Shaping a minibinder against Semaphorin-3A

The starting design is a helical minibinder of 94 residues, with no reliably predicted position on its target, the Ig-like C2-type domain of mouse Semaphorin-3A. All structures here, and all verdicts on whether binding rises, falls or holds, come from computation rather than measurement.

Target sequence: PSLEERIIYGVENSSTFLECSPKSQRALVYWQFQRRNEDRKEEIRMGDHIIRTEQGLLLRSLQKKDSGNYLCHAVEHGFMQTLLKVT

Starting binder: SSIAAEVADAFGGQIRYIERLFREARRSGDKAAARAKFAELRAFAANLLRQIRNQLRKVRAKLDPDNPEQLALLRVLRRLRRQARRLLRRIRRQ

Co-folded model of the target and the binder:
């Protein structure tokens, strides 16, 4: 399957949105975070800071440490990588 | 108050930031770097317009015409779509 990559900017102390809308509305979606230049991938903890929606993730109160790669895995549909740069 | 309204606010923030970066790139004396930045911003603005269109479609599909909060959200998303479209066109002219 094709790899999609996108770069999104965020502003410190503001919100941003990272889209992931698989073609199938029933596709299972899970998210991982990977800091730039590191091999480790972390599962994303949802809560007050990061909100899952049907169309992606709403990230609130961005901090510089939120910068990195956000990987959206849509089972049977591949994945999309979004690099978030917080400034 | 709703998650959908917060997503729309995030779109607004992204538009303002892309506009700022676009203005900064236009002021740059390094024309090669400016061209590279314009290409990057075109991709960002195009993706943002697509996201706004997707959200607008979702809101319209479930619209209760007697719900003023939903009507206000629809109006905001339409304004954001217009803003993103104009921004993308301006960047493409570079």
């Amino acid at each position: 399957p094709s790899l999609e990559e996108r770069i999104i900017y965020g502003v410190e102390n503001s919100s941003t949105f990272l889209e992931c809308s698989p073609k199938s509305q029933r596709a299972l979606v899970y998210w991982q975070f990977q800091r730039r230049n590191e091999d480790r991938k972390e599962e994303i903890r949802m809560g007050d800071h990061i909100i899952r929606t049907e169309q992606g993730l709403l990230l609130r109160s961005l901090q510089k440490k939120d910068s990195g790669n956000y990987l959206c895995h849509a089972v049977e549909h591949g994945f999309m990588q979004t690099l978030l740069k917080v400034t | 108050s709703s998650i959908a309204a917060e997503v729309a606010d995030a779109f607004g923030g992204q538009i303002r930031y892309i506009e700022r970066l676009f203005r900064e790139a236009r002021r740059s004396g390094d024309k090669a770097a400016a061209r590279a930045k314009f290409a990057e911003l075109r991709a960002f603005a195009a993706n943002l317009l697509r996201q706004i269109r997707n959200q607008l479609r979702k809101v319209r599909a479930k619209l209760d015409p007697d719900n003023p909060e939903q009507l206000a959200l629809l109006r905001v998303l339409r304004r954001l779509r217009r803003q993103a479209r104009r921004l993308l066109r301006r960047i493409r002219r570079q």

Each round changes the best design so far. Residues belong to the binder unless marked as the target's.

1. Problem: Would changing Val7 to Ser in helix 1 and Gln51 to Gly in helix 2, neither with known contacts, be preferred? Solution: No, the starting design is predicted to bind better. The variant also lacks a dependable pose, though glycine generally weakens helices.

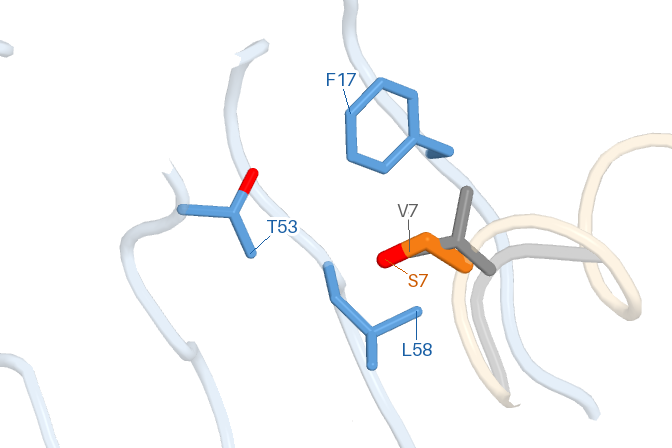
Val7 to Ser near target Phe17, Thr53 and Leu58, with the old side chain gray, the new orange and target residues blue. Throughout, dashed lines are the polar contacts of just the one model drawn; a bond that most other predictions lack is treated as absent in the text.

2. Problem: What comes of Ile3 to Leu and Glu6 to Phe in helix 1, with Glu40 to Leu in helix 2? Solution: A predicted reduction in binding. The added hydrophobic surface yields no settled pose.

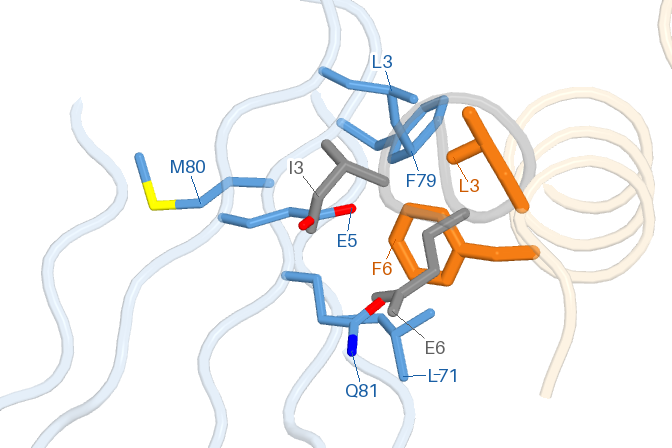
Glu6 to Phe and Ile3 to Leu near target Leu71, Phe79 and Met80, with the old binder laid onto the new pose.

3. Problem: Are Gln14 to Ile in helix 1 and Arg50 to Gln in helix 2 affinity-enhancing, affinity-reducing or neutral? Solution: Affinity-reducing, by prediction. A polar group and a charge are lost, but no trustworthy contacts explain the result.

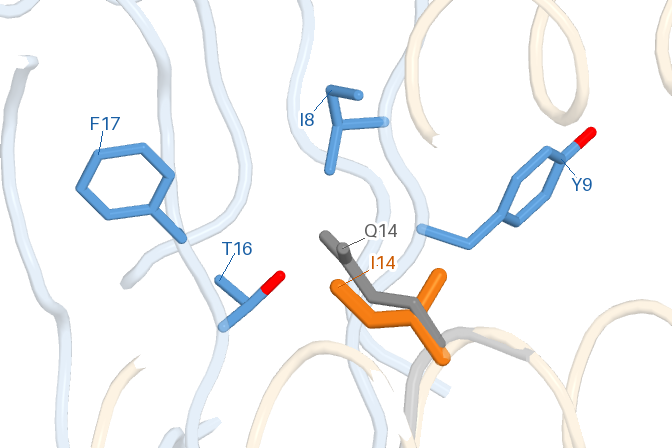
Gln14 to Ile near target Tyr9, Thr16 and Phe17.

4. Problem: Would Val7 to Thr with Glu40 to Leu engage the target better? Solution: No, the starting design is computed to bind better. Threonine keeps valine's shape while adding polarity, and the placement remains uncertain.

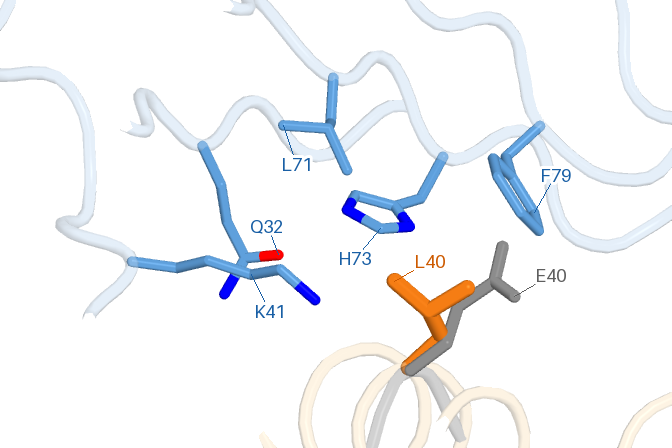
Glu40 to Leu near target Leu71, His73 and Phe79, with the old binder laid onto the new pose.

5. Problem: What follows from Phe44 to Trp, Asn47 to Trp and Gln51 to Arg, along one face of helix 2? Solution: Modelled binding falls. The bulkier side chains do not establish a pose.

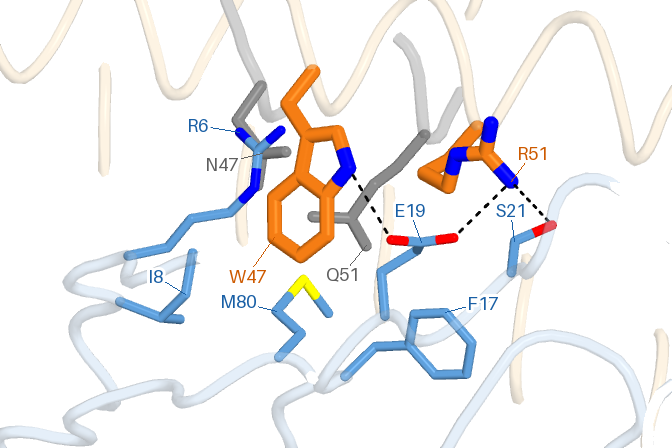
Gln51 to Arg and Asn47 to Trp near target Arg6, Ile8 and Glu19.

6. Problem: Do Ile3 to Ser and Glu6 to Gln raise, lower or preserve affinity? Solution: They are predicted to lower it. Helix 1 gives up a hydrophobic side chain and a charge, and its position stays unresolved.

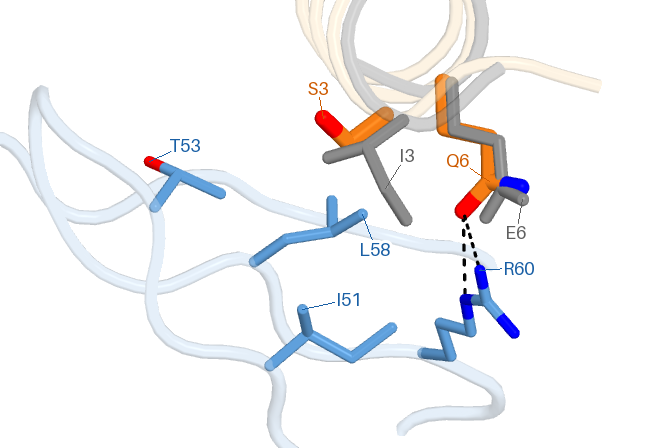
Ile3 to Ser and Glu6 to Gln near target Ile51, Leu58 and Arg60.

7. Problem: Would Tyr17 to Phe in helix 1 with Gln51 to Met in helix 2 be preferred? Solution: Yes, it is predicted to bind better, and both changes stay. A credible pose appears, with Phe17 against target Tyr9 and Val11, and Met51 against target Glu19. Both changes remove polar groups, which may ease burial against the target's strands.

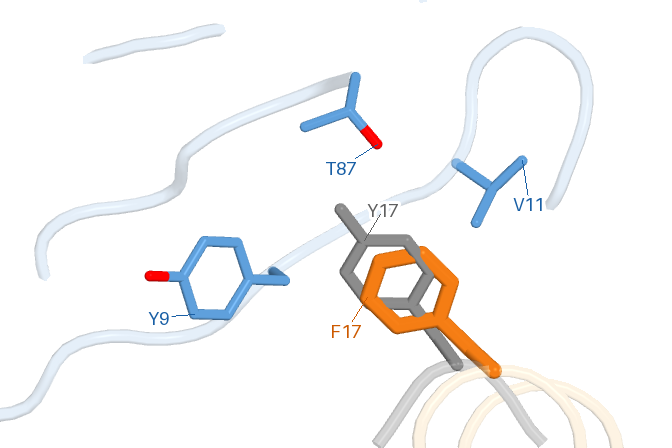
Tyr17 to Phe near target Tyr9, Val11 and Thr87.

8. Problem: What results from Glu6 to Pro and Arg50 to Ile? Glu6 rests on target Leu58 and forms a salt bridge with target Arg60, while Arg50 pairs with target Glu19 but lies near the like-charged target Arg6. Solution: A large predicted reduction. The pose becomes unreliable, plausibly because two salt bridges vanish and proline strains helix 1.

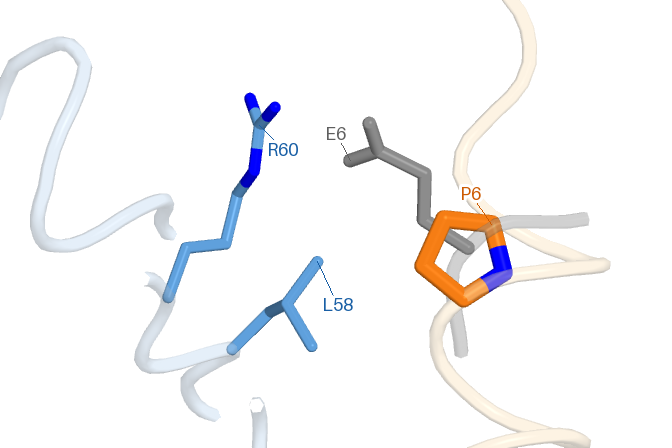
Glu6 to Pro near target Leu58 and Arg60.

9. Problem: How should we classify Ile3 to Tyr, Arg50 to Lys and Met51 to Ala? Ile3 touches target Ile51, and the other two meet target Glu19. Solution: Strongly affinity-reducing in the model, with no dependable pose. Lysine keeps the charge, so crowding by tyrosine or a gap left by alanine may matter more.

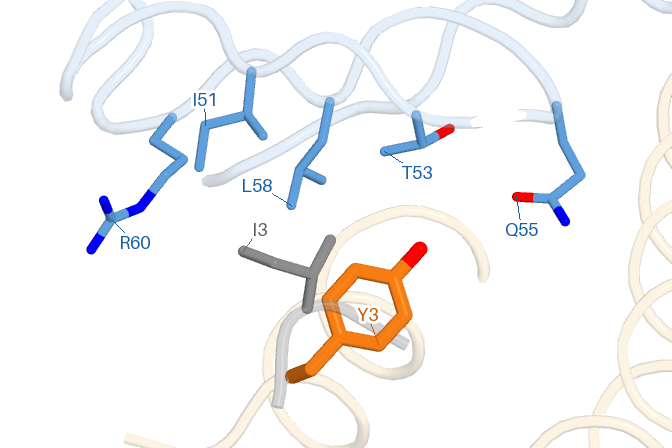
Ile3 to Tyr near target Ile51, Thr53 and Leu58.

10. Problem: Would Leu21 to Ser in helix 1 with Asn47 to His be preferred? Leu21 has no lasting target contact, and Asn47 only grazes target Arg6 and Ile8. Solution: Yes, it is predicted to bind far better, and both changes carry forward. His47 lies against both target residues and hydrogen-bonds to target Arg6, while Ser21 stays clear and Phe17 loses target Val11. The polar ring is the likelier contributor, though it is not tested alone.

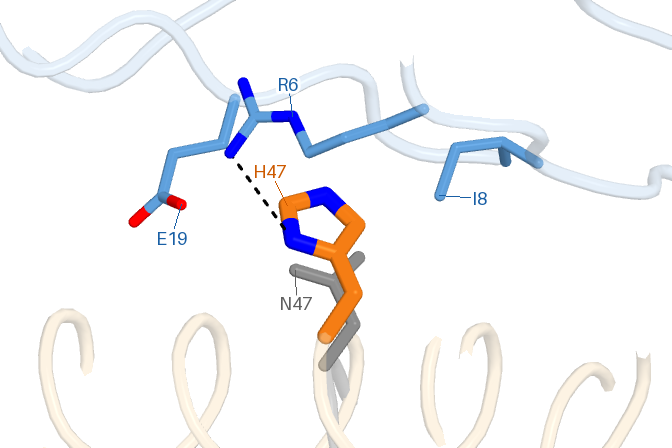
Asn47 to His near target Arg6, Ile8 and Glu19.

11. Problem: What is the outcome of Glu6 to Tyr, Phe17 to Met and Phe44 to Ile? Glu6 meets target Leu58 and Arg60, both phenylalanines contact target Tyr9, and Phe44 also reaches target Ile8. Solution: A large computed reduction. No firm pose survives, perhaps because a salt bridge and two packing rings go at once.

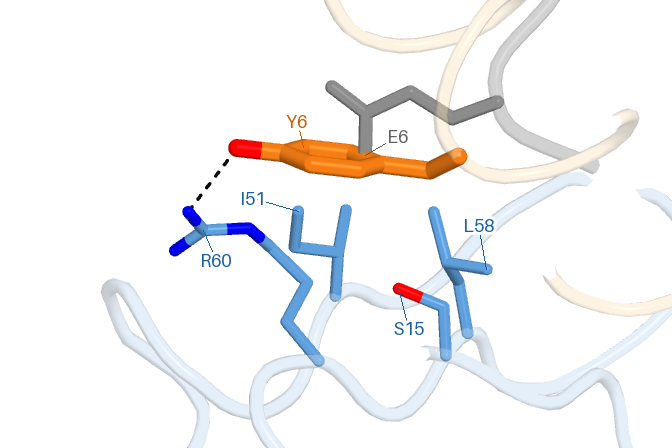
Glu6 to Tyr near target Ile51, Leu58 and Arg60.

12. Problem: Do Val7 to Ile, Phe11 to Ala and Phe17 to Ile help, hurt or do neither? In helix 1, Val7 and Phe11 lean on target Phe17, Val7 also touches target Leu58, and binder Phe17 meets target Tyr9. Solution: They sharply hurt predicted affinity. The placement turns uncertain, suggesting that these smaller replacements for the rings leave the aromatic patch poorly covered.

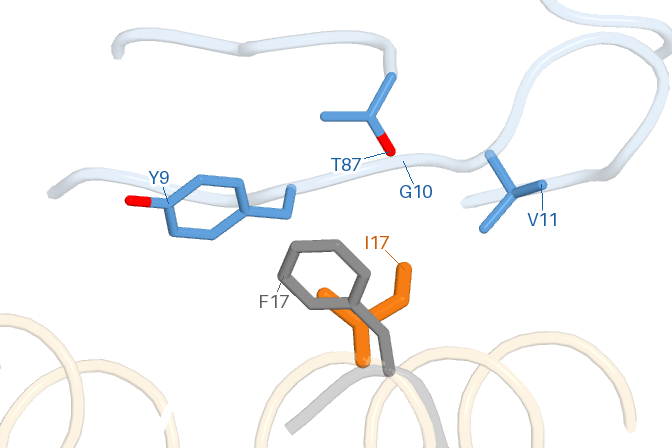
Phe17 to Ile near target Tyr9, Val11 and Thr87.

13. Problem: Would Pro68 to Glu and Gln70 to Asp, at helix 3 positions without steady target contact, be preferred? Solution: No, neither design is predicted to bind better, so the changes are dropped. Both new residues stay off the interface, which probably explains the tie. Elsewhere, Phe17 regains target Val11 and Glu40 loses a salt bridge to target Lys85.

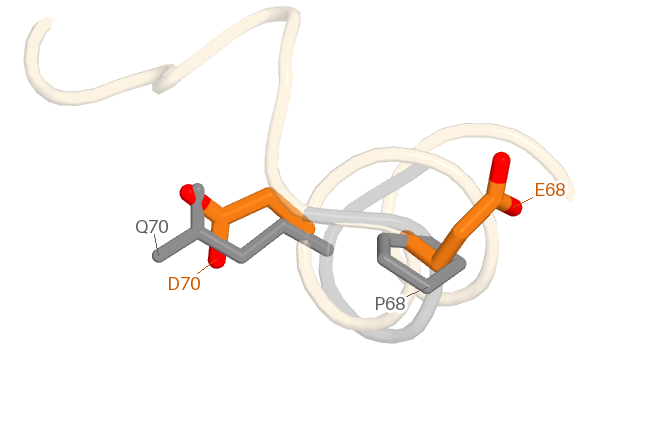
Pro68 to Glu and Gln70 to Asp, with no target residue close enough to draw.

14. Problem: What comes of His47 to Asn and Lys58 to Glu in helix 2? His47 engages target Arg6 and Ile8, and Lys58 lies against target Gln55. Solution: A large predicted reduction. Asn47 lacks the hydrogen bond and only brushes its neighbours. Glu58 keeps target Gln55 but sits near target Glu54, so repulsion may compound the loss.

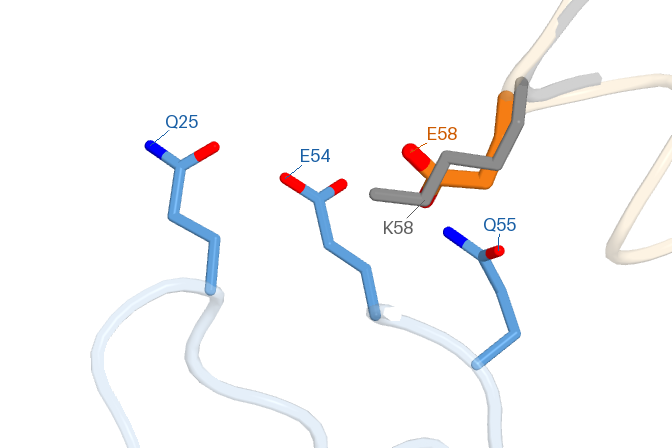
Lys58 to Glu near target Gln25, Glu54 and Gln55.

15. Problem: Are Glu6 to Tyr and Met51 to Lys enhancing, reducing or neutral? Glu6 pairs with target Arg60 beside target Leu58, and Met51 rests on target Glu19. Solution: Strongly affinity-reducing, by prediction, and the pose is no longer credible. Lysine might pair with that glutamate, but burying its charge and losing the Glu6 salt bridge could cost more.

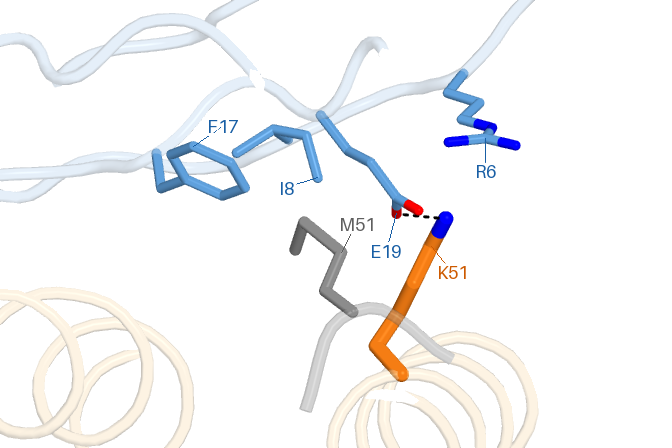
Met51 to Lys near target Arg6, Ile8, Phe17 and Glu19.

16. Problem: Would Phe44 to Pro, Gln55 to Thr and Lys62 to Gln in helix 2 be preferred? Phe44 covers target Ile8 and Tyr9, Gln55 skims target Gln55, and Lys62 forms a salt bridge with target Glu54. Solution: Yes, it is predicted to bind far better, and all three stay. Pro44 fits against target Ile7 and Tyr9, Thr55 settles on target Gln55, and Gln62 hydrogen-bonds to target Glu54. Gln14 gains a hydrogen bond to the backbone of target Phe17, binder Phe17 reaches target Val11, and Ile18 reaches target Tyr9. Glu40 loses target Lys85 and His47 loses target Ile8. Proline usually disturbs helices, but here the smaller side chains may together let the binder reseat more snugly.

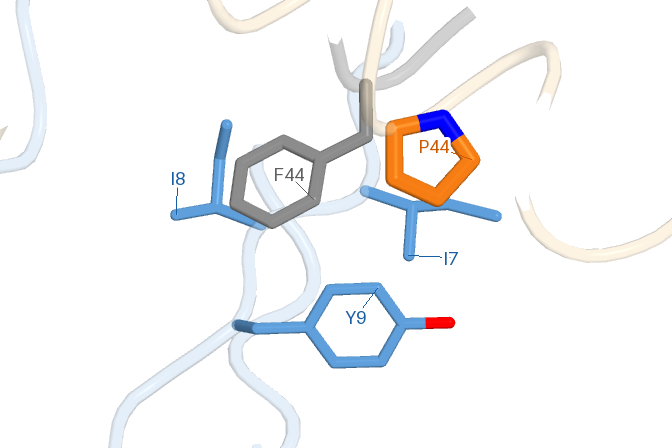
Phe44 to Pro near target Ile7, Ile8 and Tyr9.

17. Problem: What follows from Phe11 to Val, Leu41 to Asn and Gln62 to Leu? They currently contact target Phe17, Tyr9 and Glu54, respectively. Solution: A large modelled reduction. Val11 hardly reaches its partner, while Asn41 and Leu62 lose theirs. Some packing shifts elsewhere, but thinner cover over the target's rings and the missing hydrogen bond probably dominate.

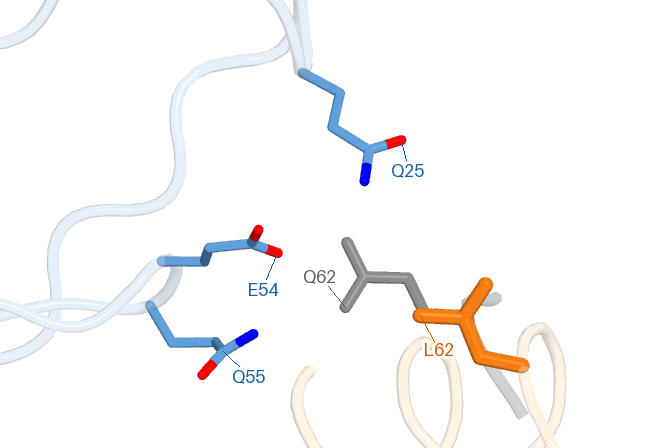
Gln62 to Leu near target Gln25, Glu54 and Gln55.

18. Problem: How should we classify Glu6 to Asn, Pro44 to Gly and Asn54 to Glu? Glu6 meets target Leu58 and Arg60, Pro44 meets target Ile7 and Tyr9, and Asn54 in helix 2 hydrogen-bonds to target Glu19. Solution: Strongly affinity-reducing in the prediction, leaving no reliable pose. A lost salt bridge, lost packing and a new acid facing target Glu19 could each contribute.

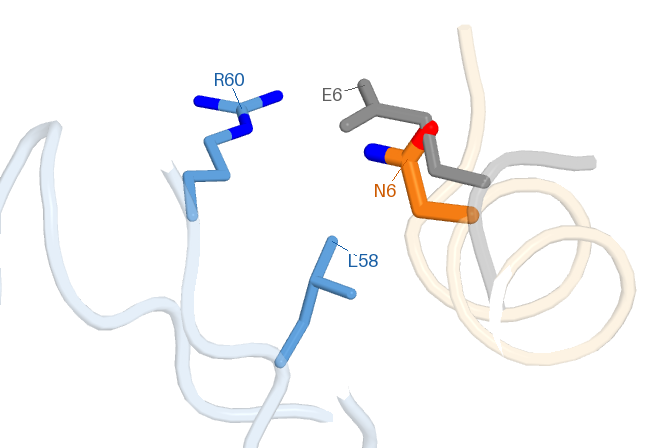
Glu6 to Asn near target Leu58 and Arg60, with the variant laid onto the earlier design's pose.

The best design overall comes from round 16 and includes the changes from rounds 7 and 10. It has a confidently modelled interface and is predicted to bind far better than the start.

Final binder: SSIAAEVADAFGGQIRFIERSFREARRSGDKAAARAKFAELRAPAAHLLRMIRNTLRKVRAQLDPDNPEQLALLRVLRRLRRQARRLLRRIRRQ

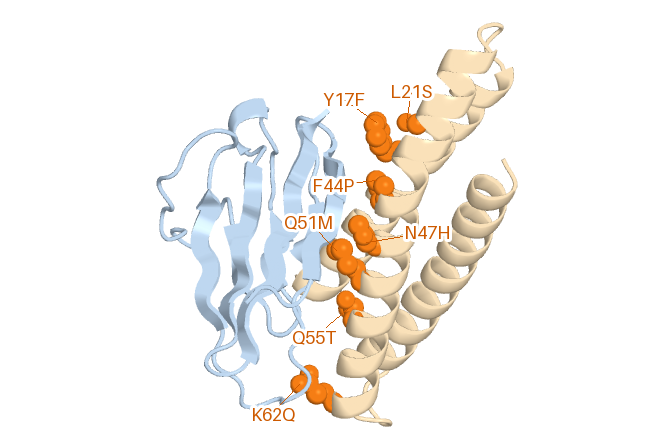
The final complex, with the target pale blue, the binder pale orange and side chains that differ from the start as orange spheres.

What does this target want? The predictions favor hydrophobic cover from helices 1 and 2 across its strands: Phe17, Ile18, Leu41 and a compact Pro44 around target Tyr9, Val7 and Phe11 on target Phe17, and Ile3 on target Ile51 and Leu58. A long, uncharged Met51 spans target Arg6, Ile8, Leu18 and Glu19.

Around this, they favor matched polar partners. Glu6 and Arg50 form salt bridges with target Arg60 and Glu4, while Gln14 and His47 hydrogen-bond to the target's backbone. Neutral amides at Asn54 and Gln62 suit target Glu19 and Glu54.

They disfavor removing the charge at position 6, shrinking the rings at 11 and 17, placing alanine or lysine at 51, and adding acids at 54 or 58. Since every round combines changes, these preferences are inferences from groups rather than proof for any single residue.